# Reshaping a nanobody interface against a cytochrome c biogenesis protein

The target was a cytochrome c-type biogenesis protein H Ig-like domain-containing protein from Nitrosomonadaceae, possibly represented here by a single domain. Its binding site consisted mostly of loops rich in proline and methionine, together with a few strand residues and several positively charged side chains.

Target sequence: MNPFTAAANPTSGTLSGTVTLSASIAGKASPEDTLFIFARSTEGPPMPRAITVKKVKDLPVSFLLTDGMGARPDLKISNVPQLIITARISKSGKAMPESGDLQGLSQKVKPGDKDISIVIDQQIP

The binder was a nanobody of 116 residues.

Starting sequence: QVQLQESGGGLVQAGGSLRLSCVASGRSVRDLINVWFRQAPGKERKFVAAIDVEGTYYAESVKGRFTISRDNAKNTVHLQMNSLKPEDTAVYYCHSFDFDTLQDYWGKGTQVTVSS

Predicted starting complex, target first:
């Protein structure tokens, strides 16, 4: 009759939105190229707090990043005030950036943000 | 597998300097995110500095005093620690993150003790 259990707020540890590929650089990507989508804090260690993997042929694609999808359990979306999301098309299949990879960055976002739009429009020099 | 070995720790008076080194094997340090963490007794491990292909990163408490660098020829990451304070006393851990495998590697740590 009087439960004292409060449900956790699952959306505080999430970031969601869409990734598109700019027409101006679409010719530089191949459908089977790996697309990494990952969030890093604007401050502190640069390891991803969440990462997911797609293919260029999936574009335009929706993403959902959650706590527990990161490099380490202590590096969470929910435990920092601001993040930036990177969408990177890798020619080599490696997540670390290399010359010729394509990418786009979100604006600064906060845990729980939705409808984040990321356009891949840069080539890494 | 990546193996990490720290060196350069020791006892130093406040205001002094130490240079830590972390020698890596198994992968090139330029292909990794290389990080120094420190842990004082009874405290959580805290971020100090990191280096990757995109740049260098510092905790606010060490900016201007510590410099992280990488020597690719020796496959070594360094932490130059200047203007040391007693609150810098900790075990310093070398850490590498491999973005390709999503695995992290840790050294055994090196003790830094700063006396007043």

All structures and substitution effects described here came from computation, and none was measured in an experiment. Residues are numbered sequentially along each chain, without an antibody numbering scheme. Each variant was made from, and compared with, the best design up to that point, called the parent sequence.

## Around the target's proline and methionine loop

V35D: probably a far worse binder, according to the prediction. In the parent sequence, V35 of CDR1 rested against target M47, whereas the aspartate only grazed target P45, P46 and M47. Elsewhere, binder H95 gained contact with target M47, and binder D104 formed a salt bridge with target R72, but these did not compensate. A carboxylate is costly to strip of water, and this nonpolar patch probably offered little in return. The valine was kept.

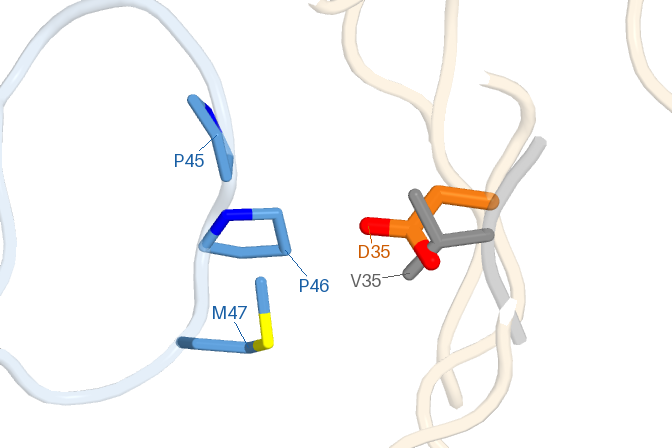
The V35D substitution is shown beside target P45, P46 and M47, with the old side chain in gray, the new one in orange and the target residues in blue. Throughout, dashed lines are the polar contacts of just the one model drawn; a bond that most other predictions lack is treated as absent in the text.

Carrying Y57H/F97D, the binder was predicted to interact with the target more weakly than the parent sequence did. In CDR2, histidine at position 57 preserved the tyrosine's contact with target P46. In CDR3, F97 had lain against target M47, P48 and A71, and the aspartate retained only M47. Binder L102 picked up target A71, and binder D104 paired with target R72. Losing the aromatic ring was a plausible cause of the decline, although the two substitutions were not separated. Neither was carried forward.

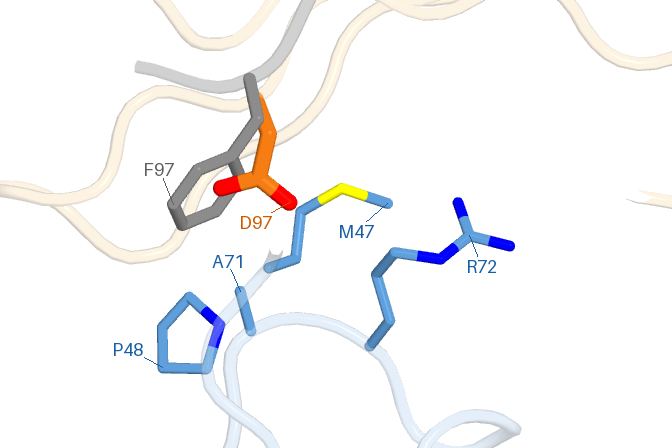
The F97D substitution is shown with target M47, P48, A71 and R72.

## CDR3 and the neighbouring loops

In this model, I33P/F99S appeared to leave the binder far worse at binding the target. I33 of CDR1 had touched target P46, M47 and M96, while F99 of CDR3 had sat among target F38, P48, I51, A95 and M96. The variant could not be placed reliably on the target, so its contacts were unknown. Proline restricts the backbone and serine offers little nonpolar surface, so either could have disrupted the fit. The parent sequence stayed as it was.

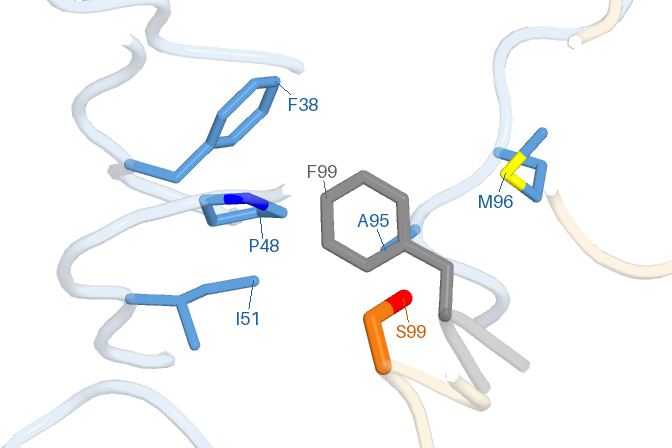
The F99S substitution is shown with target F38, P48, I51, A95 and M96.

D100E: a variant expected to bind less well. D100 of CDR3 had leaned on target K94 and made a hydrogen bond to the backbone of target A95. Glutamate kept the first contact and lost the second. Because the charge was unchanged, the extra methylene group probably put the carboxylate in a less suitable place. The aspartate was retained.

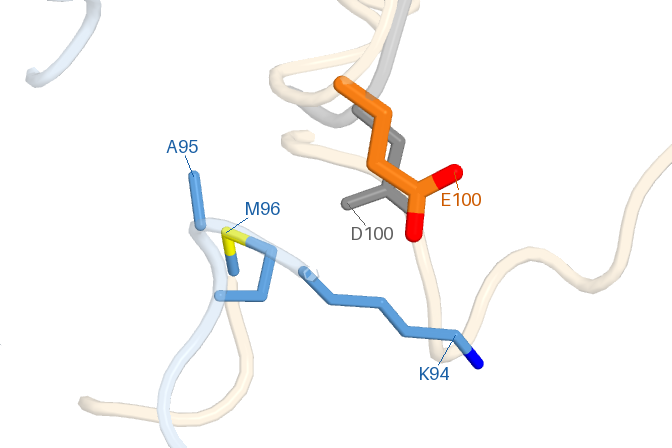
The D100E substitution is shown with target K94, A95 and M96.

With H95E, the binder formed a modelled interaction stronger than that of the parent sequence. H95, at the base of CDR3, had only brushed target M47 and R72, whereas glutamate formed a salt bridge with R72. Pairing opposite charges was a likely source of the gain in this sequence context. H95E became part of the parent sequence.

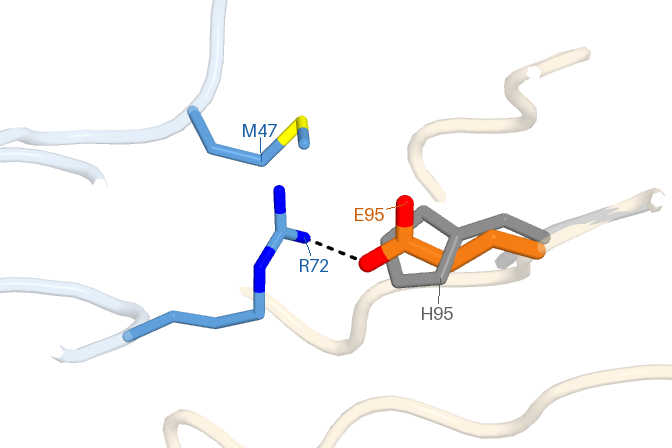
The H95E substitution is shown with target M47 and R72.

In the model, E54F/F99G left the binder much poorer at binding. E54 of CDR2 had formed salt bridges with target R40 and R88 and touched target P97, and phenylalanine kept only the proline contact. Glycine at binder position 99 gave up the ring's broad hydrophobic contact for a faint touch on target A95. Binder I33, F97 and L102 also lost their contacts with target M96, P48 and I51, respectively. Charge pairing and nonpolar packing disappeared together, so neither substitution could be blamed alone. Both were discarded.

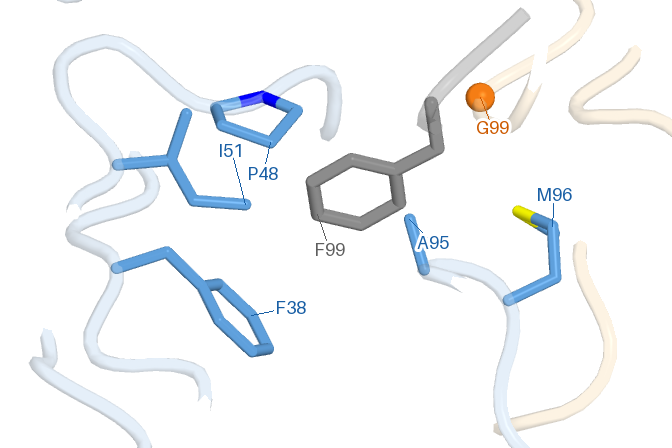
The F99G substitution is shown with target F38, P48, I51, A95 and M96.

L102F/D104N: probably a better binder, as computed. In CDR3, L102 had reached only target I51, while phenylalanine spread across target P48, I51, G70 and A71. Asparagine at binder position 104 stayed against target R72 but gave up the salt bridge that aspartate had made in this parent sequence. The wider aromatic contact may have outweighed that loss, especially with binder E95 available to pair with the arginine, but the gain could be credited only to the pair. Both substitutions joined H95E in the parent sequence.

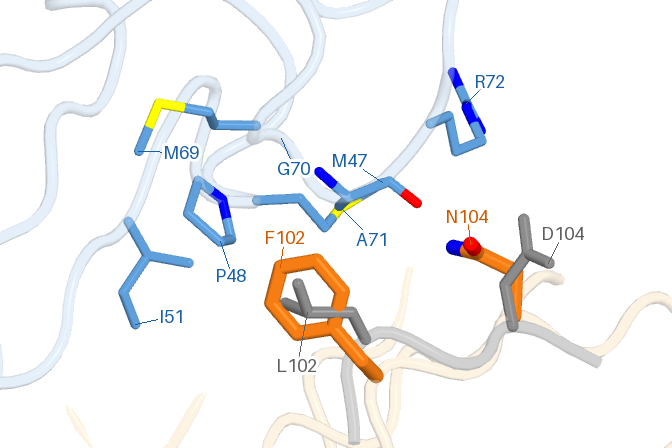
The L102F/D104N substitutions are shown with target M47, P48, I51, M69, G70, A71 and R72.

## CDR2 and the ends of CDR3

Carrying V53I/E95I, the binder had a predicted interaction far weaker than that of the parent sequence. Isoleucine at position 53 of CDR2 touched target M96 and P97, just as valine had. Isoleucine at binder position 95 lost the glutamate's packing and salt bridge with target R72 and found no stable contact in their place. The contacts pointed toward position 95, although this variant alone could not establish that. Neither substitution was kept.

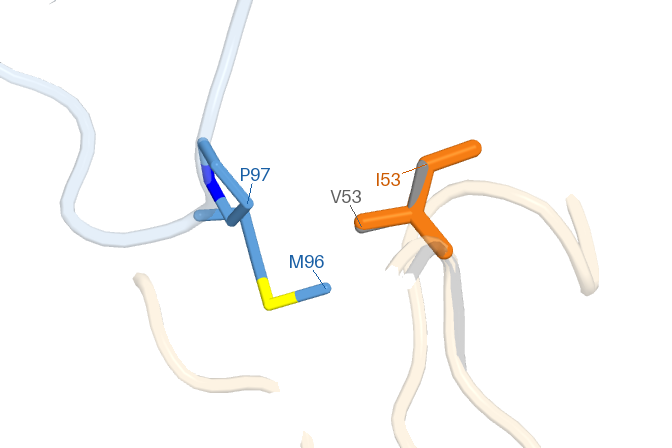
The V53I substitution is shown with target M96 and P97.

In this model, A50L appeared to make binding far worse. The small A50 of CDR2 had fitted against target P46, and with leucine no dependable arrangement of the complex emerged. The likeliest inference was that there was room for a methyl group but not for a larger, branched side chain, however well its hydrophobicity suited the proline. The alanine stayed.

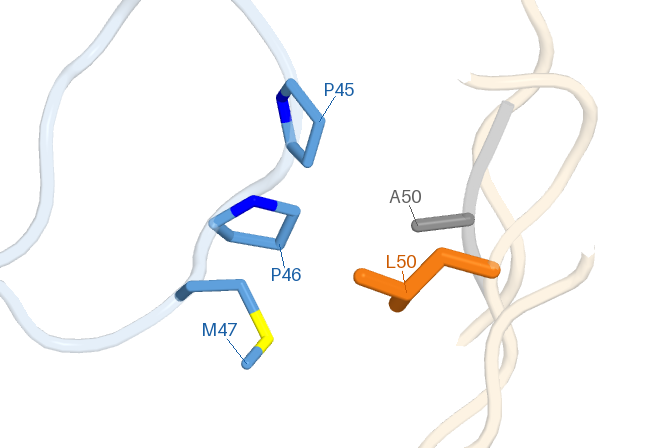
The A50L substitution is shown with target P45, P46 and M47.

N104W: predicted to be a much worse binder. N104 of CDR3 had rested on target R72. Tryptophan kept that contact, added target M47 and A71, and made a hydrogen bond to the A71 backbone. These contacts did not explain the result, and they showed that touching more of the target need not improve a design. The asparagine was retained.

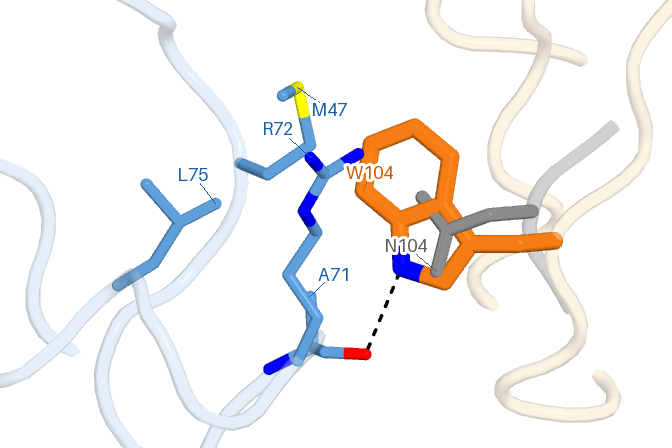
The N104W substitution is shown with target M47, A71, R72 and L75.

With Y57R, the binder's computed interaction was stronger than that of the parent sequence. Y57 of CDR2 had lain against target P46. Arginine preserved that contact and added hydrogen bonds to the backbone of target S41 and G44. Its long aliphatic stem can cover a proline while its guanidinium group donates hydrogen bonds to backbone carbonyls, a combination that probably suited this loop. Y57R was carried into the parent sequence.

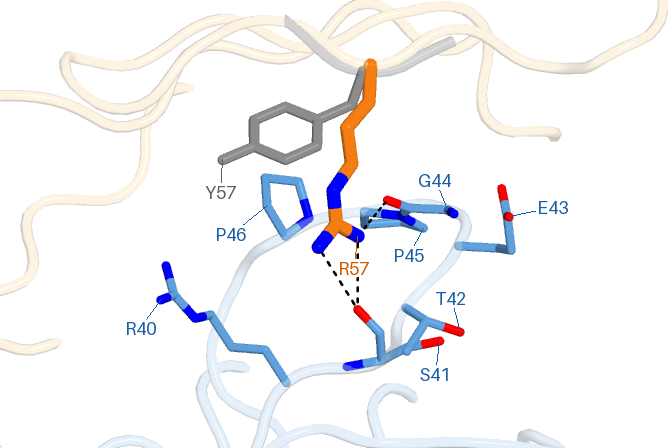
The Y57R substitution is shown with target R40, S41, T42, E43, G44, P45 and P46.

## The side chains facing target M47

In this model, I33V appeared to leave the binder no better or worse at binding. Valine at this CDR1 position touched target P46, M47 and M96, as isoleucine had. Both side chains are nonpolar and branch at the beta carbon, and the extra carbon of isoleucine seemed to matter little. The parent sequence kept I33.

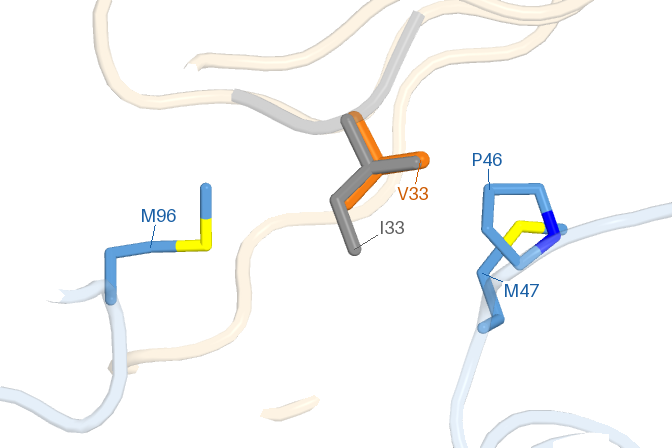
The I33V substitution is shown with target P46, M47 and M96.

F97W: probably a worse binder, by prediction. Tryptophan in CDR3 met the same target residues as phenylalanine, namely M47, P48 and A71. However, binder F102 lost its contacts with target P48, G70 and A71, while binder D52 gained a salt bridge with target R40. The larger ring may have displaced F102 from the surface they shared, preserving its own contacts at a neighbour's expense. The substitution was dropped.

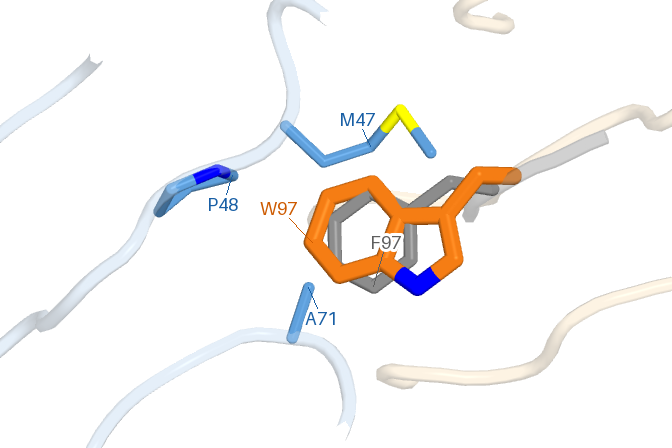
The F97W substitution is shown with target M47, P48 and A71.

Carrying F97I, the binder was expected to hold the target far more weakly than the parent sequence did. Isoleucine kept target M47 but no longer reached P48 or A71. Binder I33, F99 and N104 also lost contact with target M96, I51 and R72, respectively, although binder D100 regained its hydrogen bond to the backbone of target A95. Together with the aspartate and tryptophan variants, this suggested that position 97 needed a flat ring of moderate size. F97 remained.

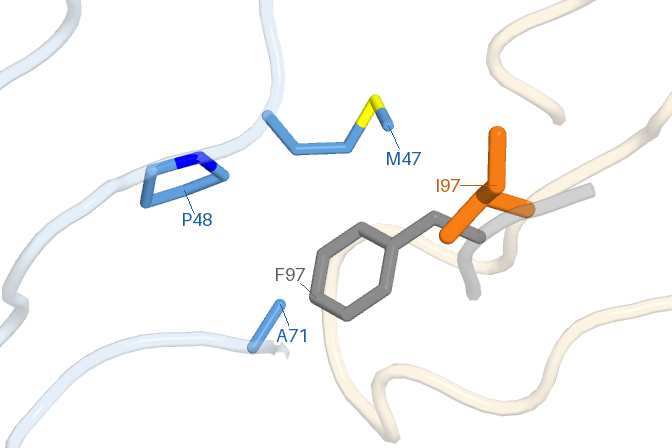
The F97I substitution is shown with target M47, P48 and A71.

## Near target R72 and M96

In the model, the reversion E95H left binding about the same. The CDR3 glutamate's packing and salt bridge with target R72 gave way to glancing contacts with target M47 and R72. The contacts did not explain why an exchange that had mattered earlier was now neutral. The parent sequence had since acquired F102, N104 and R57, which may have made it less dependent on this salt bridge. E95 was kept.

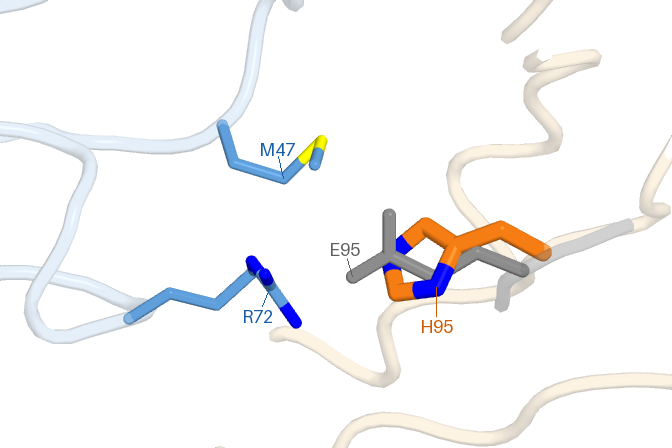
The E95H substitution is shown with target M47 and R72.

D52S: probably a neutral change, as modelled. D52 of CDR2 had only skimmed target P46 and M96, and serine skimmed M96 alone. With so little direct contact, there was apparently little to gain or lose. The parent sequence was unchanged.

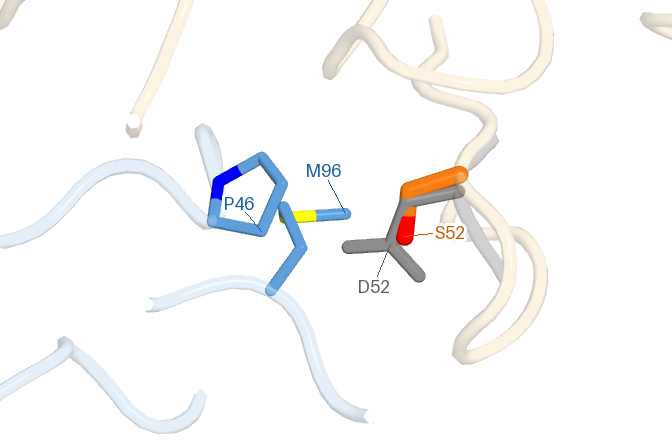
The D52S substitution is shown with target P46 and M96.

Carrying V53I alone, the binder formed a predicted interaction that roughly matched that of the parent sequence. In this background, both valine and isoleucine at the CDR2 position lay against target P97. Binder framework residue R45 came near the like-charged target R72, with no evident net cost. The result suggested that E95I had caused the large decline of V53I/E95I, although the parent sequences differed. Since histidine was tolerated at position 95, isoleucine may have done harm beyond removing the salt bridge. V53 was retained.

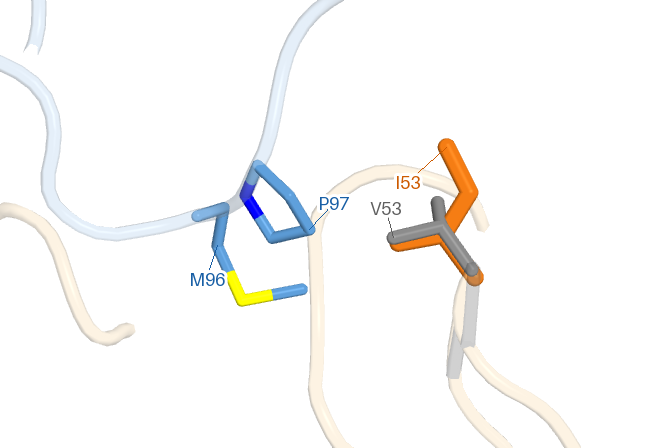
The V53I substitution is shown with target M96 and P97.

## The interface as a whole

The best design carried Y57R/H95E/L102F/D104N. It was predicted to bind far better than the starting nanobody, and its interface was modelled with confidence.

Final sequence: QVQLQESGGGLVQAGGSLRLSCVASGRSVRDLINVWFRQAPGKERKFVAAIDVEGTRYAESVKGRFTISRDNAKNTVHLQMNSLKPEDTAVYYCESFDFDTFQNYWGKGTQVTVSS

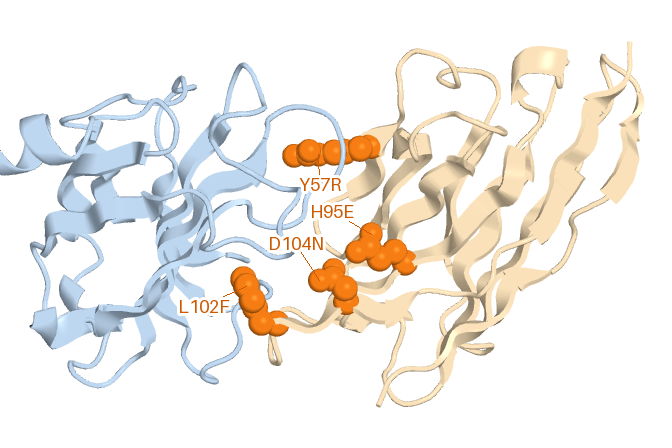
The whole final complex is shown with the target in pale blue, the binder in pale orange and the side chains that differ from the start as orange spheres.

The predictions favored a binder with a closely fitted nonpolar centre. Binder I33, V35 and A50 covered the patch formed by target P46, M47 and M96, while framework F37 and F47 met target P45. In CDR3, phenylalanines at positions 97, 99 and 102 gathered around target P48 and extended toward target F38, I51 and A71. Position 97 did best with phenylalanine and position 50 with the small alanine, whereas positions 33 and 53 accepted either valine or isoleucine.

Around that centre, the favored design placed polar side chains opposite specific partners. Binder E54 paired with target R40 and R88, binder R57 reached the backbone of target S41 and G44, and the short binder D100 lay against target K94. Binder E95, N104 and W106 surrounded target R72, with N104 also hydrogen bonding to the backbone of target A71 in the final model. The advantage of glutamate over histidine at position 95 depended on the rest of the sequence.

The predictions argued against a charge at binder position 35, added bulk at 50, tryptophan at 97 or 104, isoleucine at 97 and a longer acid at 100. With less certainty, because other substitutions accompanied them, they also disfavored removing the ring at 99 or placing isoleucine at 95. Overall, they favored keeping the snug hydrophobic contacts intact while adding hydrogen bonds and charge pairs around them.